# Designing a minibinder against crystallin, zeta (quinone reductase)-like 1

Target sequence: MKGLYCKPGDQEDVKFVLQETSLPTNIGNHQVKVQVKSCALSPVDFKMYEDLKLEKEHVPVGREIAGVVLQVGPKVMFFQPDDEVVGILPLDAEQSGLCSVVLIDEFNLVPKPEKVSWFEAAAVIKDGLRAYTALHTLARMAAGQTVLVLDGASPFGVLAIQLAHYHGVKVLATALSPEDQKFLQELRPNVARVIRLWDAKEDLVDSCLEETGGLGVDIIVDSGVRLYDEEPEAQTKQPHKHDLLTLLSVGGHWVTTEQHLQLDPPDSHILFLKAASLSFLNDEVWTVSRAKQGRYLHILKDVMNKLCMGTFRPQMEHPVPLYEATVSMEMVQRKQVRKRIVVKL

Starting binder sequence: MERLKELKEKATPENEYVRRAIWFLERAVKAYEKWKAVVDSGDDSEENYRYAAFYKRRVRQNIWYIIYYARKSGSKYEKEIIELAYEYL

Here is the predicted structure of the unmutated complex.
Amino acid sequence: MKGLYCKPGDQEDVKFVLQETSLPTNIGNHQVKVQVKSCALSPVDFKMYEDLKLEKEHVPVGREIAGVVLQVGPKVMFFQPDDEVVGILPLDAEQSGLCSVVLIDEFNLVPKPEKVSWFEAAAVIKDGLRAYTALHTLARMAAGQTVLVLDGASPFGVLAIQLAHYHGVKVLATALSPEDQKFLQELRPNVARVIRLWDAKEDLVDSCLEETGGLGVDIIVDSGVRLYDEEPEAQTKQPHKHDLLTLLSVGGHWVTTEQHLQLDPPDSHILFLKAASLSFLNDEVWTVSRAKQGRYLHILKDVMNKLCMGTFRPQMEHPVPLYEATVSMEMVQRKQVRKRIVVKL
Amino acid sequence: MERLKELKEKATPENEYVRRAIWFLERAVKAYEKWKAVVDSGDDSEENYRYAAFYKRRVRQNIWYIIYYARKSGSKYEKEIIELAYEYL
């Protein structure tokens, strides 16, 4: 059977290749053998390898899977054959989720609701986990607050908006293009303000002040930030970290995706004066420690429940067959798609 | 505004901390202009009062950045940069 892998490519990019693969002959005590029905394509699958310029060949990609249980290991407690499941392969998985059959620990799976399609489940499970982590775990979102979601039309951004609306939080969102703006304006419930970062006449700070009556925002979830002395052409649509610091209300929470964020003493002084907090959004931490396994599975179940109830409504391309996965992942790598791509298996 | 442009041209080639100080000086000028427009509008609403307070605070905060980077730069332009910043208090 074939699976999708990445390897070092030209310059700083990785390349994707379909490669023959086989499963281990033995199923571990807590492993579940899953017939994969769908697997999502995500930039997270390969981004770390590109950023660190890893030289390792044949690294598996495709982690967000939905499927049917074929067989269970001797000590599996939560699943049986014919169960419909969804989950996320850990970062250190030896197997590609873009494969007809995989082995995965039962502690990385939750039941898929019957009314939810394979494709919706795979498309949402990781972005939903990320939205829950950003807004509940890190920002401790509460009803009546205001949140600014940068790049709101992204697959993650849409779920973050929907989660905030579900909890009675006012949402401001940024749009990076006229197409994203149109999409965000059509969301129901309506976002309170769509801020057009593509429009040179619109200022992020001014627009947020107008919409909040001068109070600023309680939560910011960013999509990267511009730092000092960076070349403008590389980061023309990212707001500067100073603008985000300025926008925080008293006691505000800044949830950042910028893993290389550095604060200078004046930046820290602003945070101190506002009694504000800064958190780094890394939802991979859920798969690193068994100590938080029950919490992790609770979150995954909650994500599936919100998908089943229609609270989460993802933006998806039509599912593609496995033989198109290489090209589809290259489109993801080049940022040529604004919707989730799911591979049908 | 003319002083800022002239200072920017002669000072920014010197080092990165001068460039940062000038960058924040430009932002302080913009915040001051927005504060002035809000005050000059004559709008007595509580909302407009909050806008004025925000931009005035933003000017002050930008001045902290200007002072920090100008002093860190060791530049012969340090004093001139700080003096220009204080005109917007």

All structures and outcomes here are computed predictions, not measurements.

## Step 1: Tyr51 to Phe

Would you expect mutating binder Tyr51 to Phe to destabilise the complex?

Prediction: No, the complex is likely stabilised. Tyr51, in helix 3, lies against target Leu209, Glu210, Gly213 and Gly214, where a helix gives way to a loop. Phe keeps these contacts except Glu210. The hydroxyl makes no hydrogen bond to the target, so a plain ring may better suit the leucine and flat glycine surface. This variant becomes the working design.

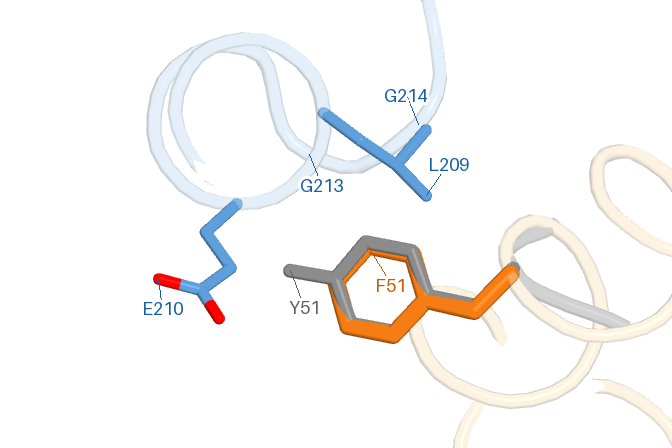
Tyr51 to Phe beside target Leu209, Glu210, Gly213 and Gly214, with the old side chain gray, the new one orange and target residues blue. The close-ups each come from a single predicted structure, whose polar contacts are dashed; the text follows the consensus of the predictions, so the two can differ.

## Step 2: Trp23 to Phe

Does the variant with binder Trp23 mutated to Phe outperform the working design at binding?

Prediction: No, they perform about alike. Trp23, in helix 2, rests on target His240. Phe keeps that contact and also touches target Asp229, so the larger ring seems dispensable. The working design is unchanged.

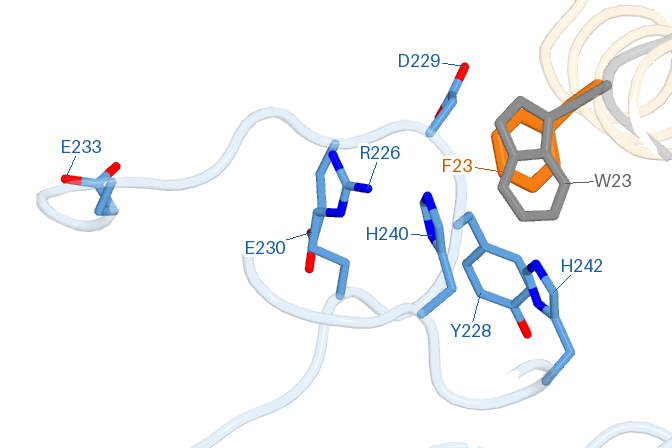
Trp23 to Phe, with target residues including Asp229, His240 and His242.

## Step 3: Tyr69 to Gln

Should mutating binder Tyr69 to Gln be considered a downgrade?

Prediction: Yes, a severe one. Tyr69, in helix 3, leans on and hydrogen-bonds to Asp264 in a target loop. The Gln variant cannot be placed reliably on the target, so its contacts are unknown. Gln can also form hydrogen bonds, but may lack the reach and rigidity needed here. Tyr69 stays.

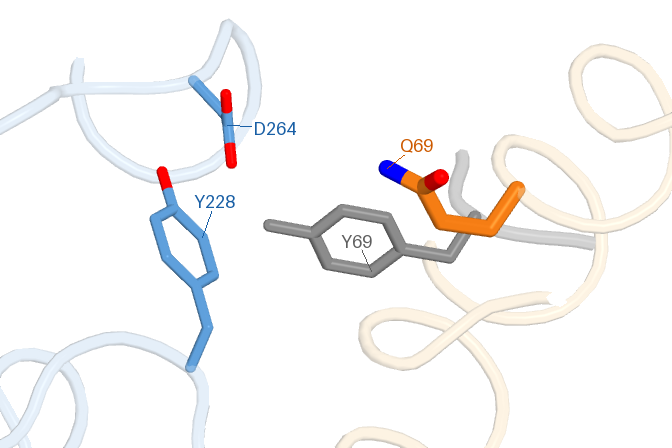
Tyr69 to Gln, laid onto the earlier design's pose, with target Tyr228 and Asp264.

## Step 4: Trp23 to Phe, Arg27 to Lys and Gln61 to Glu

Do the binder mutations Trp23 to Phe, Arg27 to Lys and Gln61 to Glu together improve binding?

Prediction: Yes, greatly. In helix 2, Phe23 adds target Asp229 and His242 to the His240 contact. Arg27 has no consistent partner in the working design, whereas Lys27 lies against target His242 and forms a salt bridge with Asp243. In helix 3, Glu61 keeps the contact with target Ile270 and gains a hydrogen bond to Thr246.

Elsewhere, binder Arg57 comes near the like-charged target Lys274, and binder Tyr69 loses its packing against target Asp264. Phe23 alone is roughly neutral, so the new polar pairings may explain the gain, but neither is tested separately. All three mutations enter the working design.

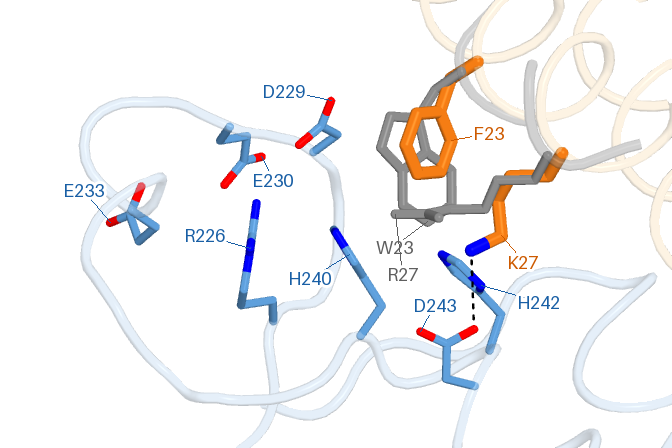
Trp23 to Phe and Arg27 to Lys, with target residues including Asp229, His240, His242 and Asp243.

## Step 5: Phe54 to Met

What is the likely effect of mutating binder Phe54 to Met?

Prediction: A large loss in binding. Phe54, in helix 3, covers target Val205, Leu209 and Thr246. Met keeps Leu209 but trades the others for Gly214, and new salt bridges elsewhere do not compensate. A flexible chain probably fills this mostly nonpolar patch less well than a broad ring. Phe54 stays.

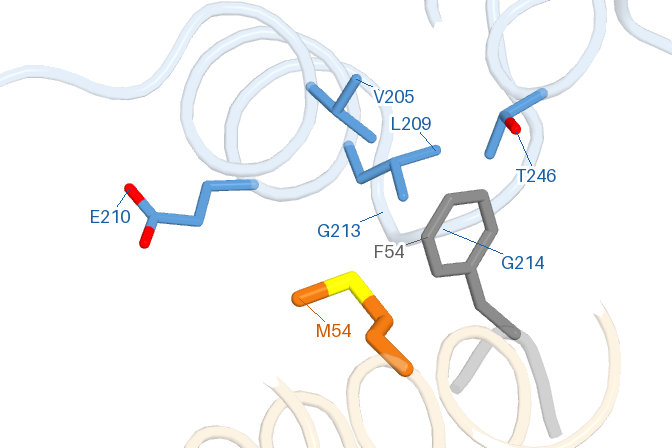
Phe54 to Met, with target Val205, Leu209, Gly214 and Thr246.

## Step 6: Phe51 to Leu

Would you expect mutating binder Phe51 to Leu to destabilise the complex?

Prediction: Yes, it is likely much less stable. In the current working design, Phe51 spans target Leu209, Glu210, Gly213 and Gly214, while Leu reaches only Leu209. Hydrophobicity alone seems insufficient without a flat face to lay over the glycines. Phe51 stays.

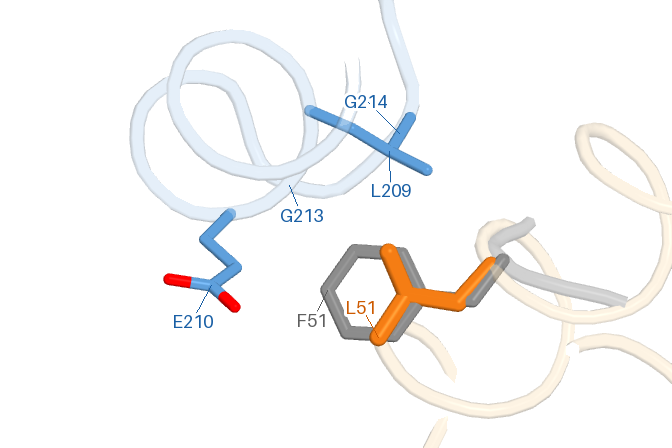
Phe51 to Leu, with target Leu209, Glu210, Gly213 and Gly214.

## Step 7: Tyr65 to Trp

Does the variant with binder Tyr65 mutated to Trp outperform the working design at binding?

Prediction: No, it underperforms. Tyr65, in helix 3, sits against target His242, Pro266, Asp267 and Ile270 and hydrogen-bonds to Asp267. Trp keeps the hydrogen bond but no longer packs against Asp267. Binder Phe23 and Lys27 also lose target His242, although salt bridges form elsewhere. The bulkier ring may fit this site less well. Tyr65 stays.

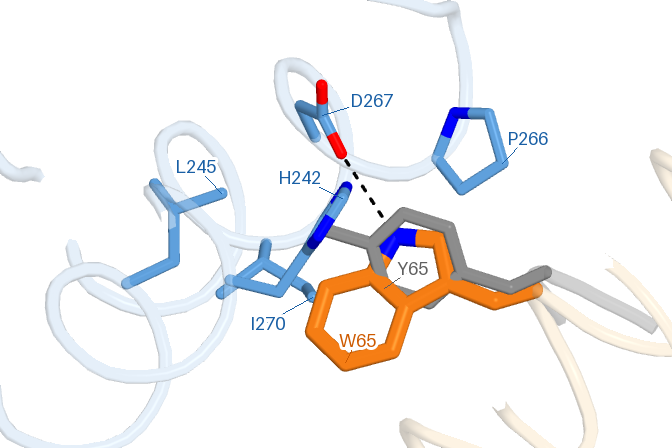
Tyr65 to Trp, with target His242, Pro266, Asp267 and Ile270.

## Step 8: Arg20 to Ile

Should mutating binder Arg20 to Ile be considered a downgrade?

Prediction: Yes, a downgrade. Arg20, in helix 2, rests on target Tyr228, and Ile touches both Tyr228 and Asp229. The contacts alone do not explain the loss, though a positive charge may suit this acidic loop better. Arg20 stays.

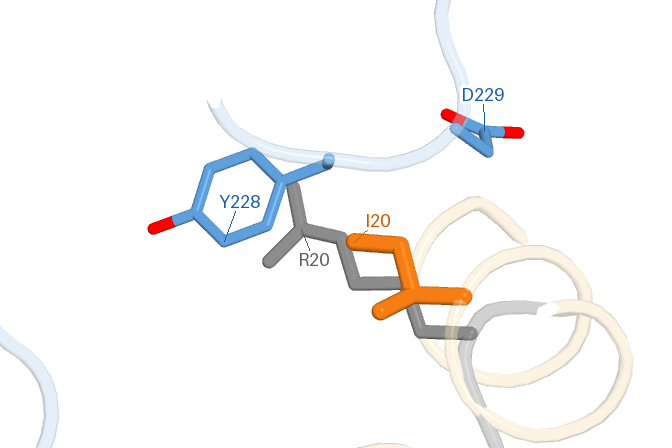
Arg20 to Ile, with target Tyr228 and Asp229.

## Step 9: Phe24 to Arg

Does mutating binder Phe24 to Arg improve binding?

Prediction: No, it makes binding far worse. Phe24, in helix 2, lies against target His242. Arg instead forms a salt bridge with target Asp264, and the binder adopts a different pose. The ring may help hold the original arrangement. Phe24 stays.

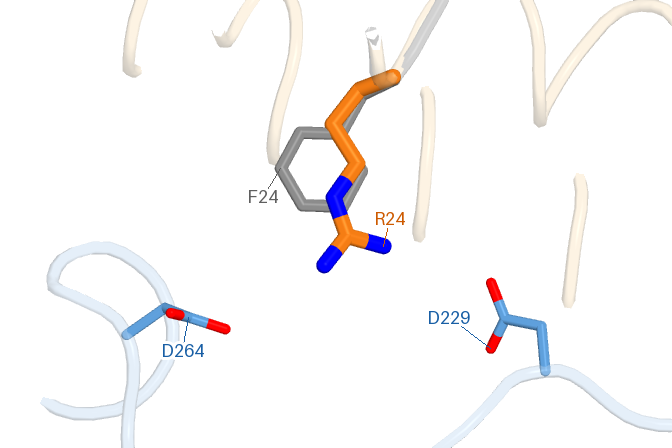
Phe24 to Arg, with the old binder laid onto the new pose, beside target Asp229 and Asp264.

## Step 10: Phe23 to Ile, Arg57 to Gln and Tyr65 to Trp

What is the likely effect of combining the binder mutations Phe23 to Ile, Arg57 to Gln and Tyr65 to Trp?

Prediction: A large loss in binding. Ile23 keeps target Asp229 but leaves His240 and His242. Gln57, in helix 3, removes the like-charge pairing with target Lys274 and finds no lasting partner. Trp65 again loses packing against target Asp267, and binder Lys27 loses target His242 and Asp243. Trp65 is unfavorable alone and may contribute, but the blame cannot be divided from this step. None of the mutations is kept.

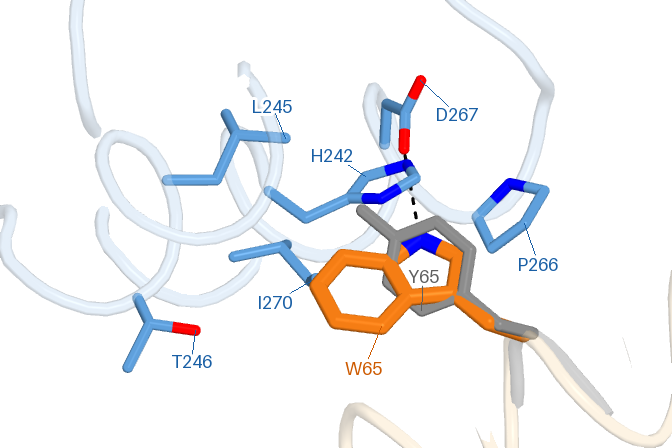
Tyr65 to Trp in the combined variant, with target His242, Pro266, Asp267 and Ile270.

## Step 11: Phe23 to Ile

Would you expect mutating binder Phe23 to Ile on its own to destabilise the complex?

Prediction: No, the complex is likely stabilised. Ile23 again gives up target His240 and His242 and keeps Asp229. This time binder Arg20 gains a salt bridge with target Glu230, and binder Lys27 moves its salt bridge from target Asp243 to Asp229, leaving His242. The smaller side chain may let its charged neighbors engage the acidic loop. A mutation from an unfavorable combination can thus help alone, and Ile23 joins the working design.

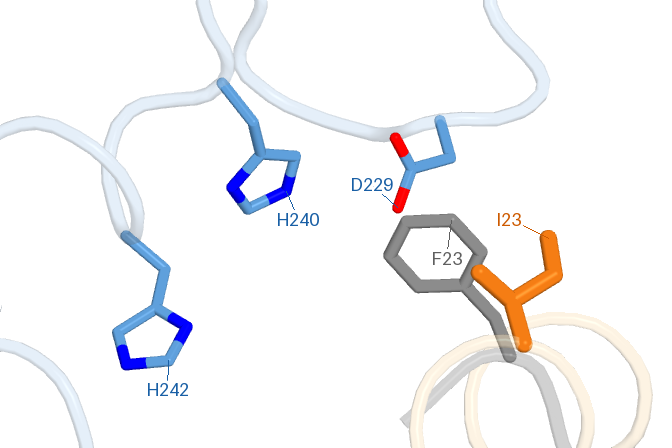
Phe23 to Ile, with target Asp229, His240 and His242.

## Step 12: Phe51 to Ala

Does the variant with binder Phe51 mutated to Ala outperform the working design at binding?

Prediction: No, it underperforms. Ala only grazes target Leu209 and loses Glu210, Gly213 and Gly214. A methyl group is presumably too small to cover this surface. Phe51 stays.

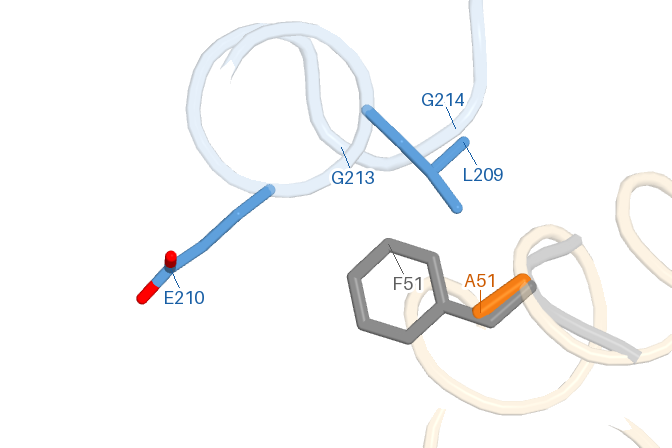
Phe51 to Ala, with target Leu209, Glu210, Gly213 and Gly214.

## Step 13: Phe51 to Leu

With Ile23 now in place, should mutating binder Phe51 to Leu be considered a downgrade?

Prediction: Yes, though a milder one than in step 6. Leu again reaches only target Leu209. Binder Lys34 and Tyr69 also lose packing against target Asp206 and Asp264, respectively. The preference for a ring appears to hold in both backgrounds, and Phe51 stays.

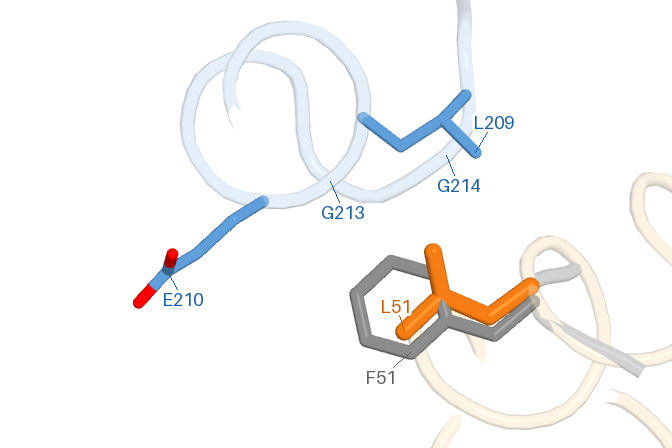
Phe51 to Leu in the Ile23 background, with target Leu209, Glu210, Gly213 and Gly214.

## Step 14: Tyr65 to Val

Does mutating binder Tyr65 to Val improve binding?

Prediction: No, it makes binding worse. Val keeps target His242 and Pro266 but loses Ile270 and Asp267, including the hydrogen bond. Binder Glu61 also loses a hydrogen bond to target His242. Taken with step 7, this suggests that Tyr offers a suitable size along with a hydrogen-bond donor. Tyr65 stays.

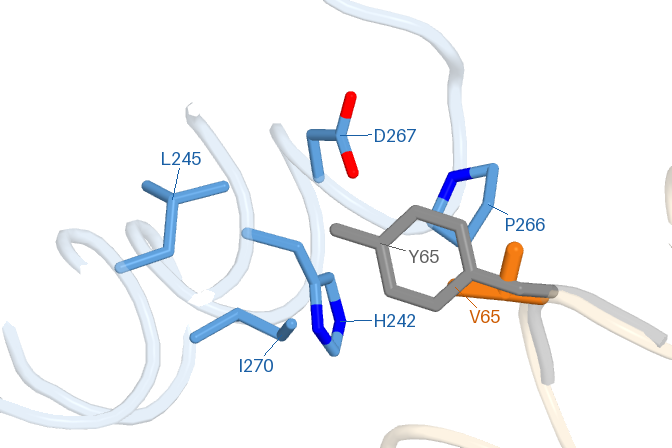
Tyr65 to Val, with target His242, Pro266, Asp267 and Ile270.

## Step 15: Arg20 to Ile, Glu47 to Ala and Phe54 to Asn

What is the likely effect of combining the binder mutations Arg20 to Ile, Glu47 to Ala and Phe54 to Asn?

Prediction: A large loss in binding. Ile20 keeps target Tyr228 but loses the Glu230 salt bridge. Ala47, in helix 3, gives up the contact with target Gly213. Asn54 keeps target Leu209 and hydrogen-bonds to the Gly214 backbone, but leaves Val205 and Thr246. Binder Ile23 and Lys27 also lose target Asp229. Steps 5 and 8 make positions 54 and 20 plausible contributors, though no single mutation can be blamed. None is kept.

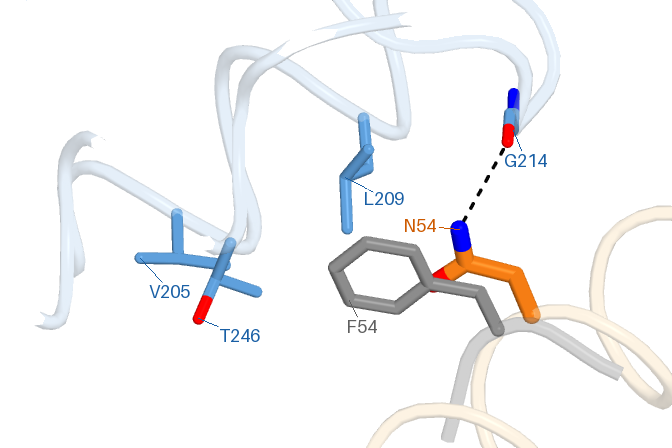
Phe54 to Asn in the combined variant, with target Val205, Leu209, Gly214 and Thr246.

## The final design

The best design comes from step 11 and carries Trp23 to Ile, Arg27 to Lys, Tyr51 to Phe and Gln61 to Glu. Its interface is modelled with confidence, and it is predicted to bind far better than the start.

Final binder sequence: MERLKELKEKATPENEYVRRAIIFLEKAVKAYEKWKAVVDSGDDSEENYRFAAFYKRRVRENIWYIIYYARKSGSKYEKEIIELAYEYL

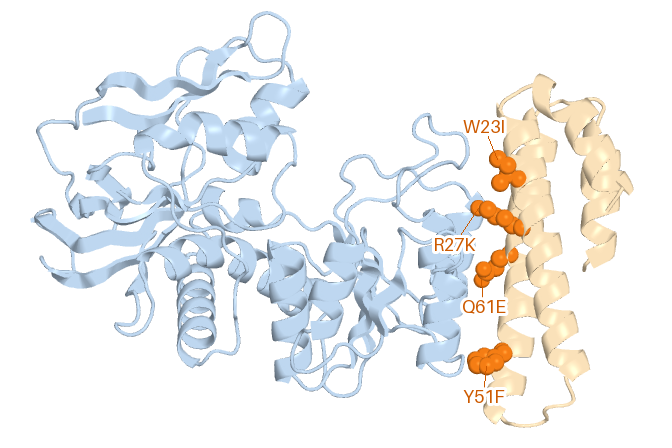
The whole final complex, with the target pale blue, the binder pale orange and side chains that differ from the start as orange spheres.

## What this target wants from a binder

The predictions favor aromatic rings along binder helix 3. Phe51 covers target Leu209 and the neighboring glycines, while Phe54 spans target Val205, Leu209 and Thr246. Tyr65 and Tyr69 add hydrogen bonds to target Asp267 and Asp264. Binder Glu61, favored as part of a combination, hydrogen-bonds to target His242 and Thr246. Binder Lys34, Arg50, Tyr55, Arg58, Trp64 and Tyr68 also contact the target, but their preferences are untested.

On binder helix 2, the predictions favor Phe24 against target His242, a compact Ile23, and positive charges at positions 20 and 27 facing target Glu230 and Asp229.

They disfavor replacing the rings at binder positions 24, 51, 54, 65 and 69 with the nonaromatic side chains tried, enlarging Tyr65 to Trp, or swapping Arg20 for Ile. In these models, a new salt bridge or hydrogen bond does not make up for losing a well-seated ring.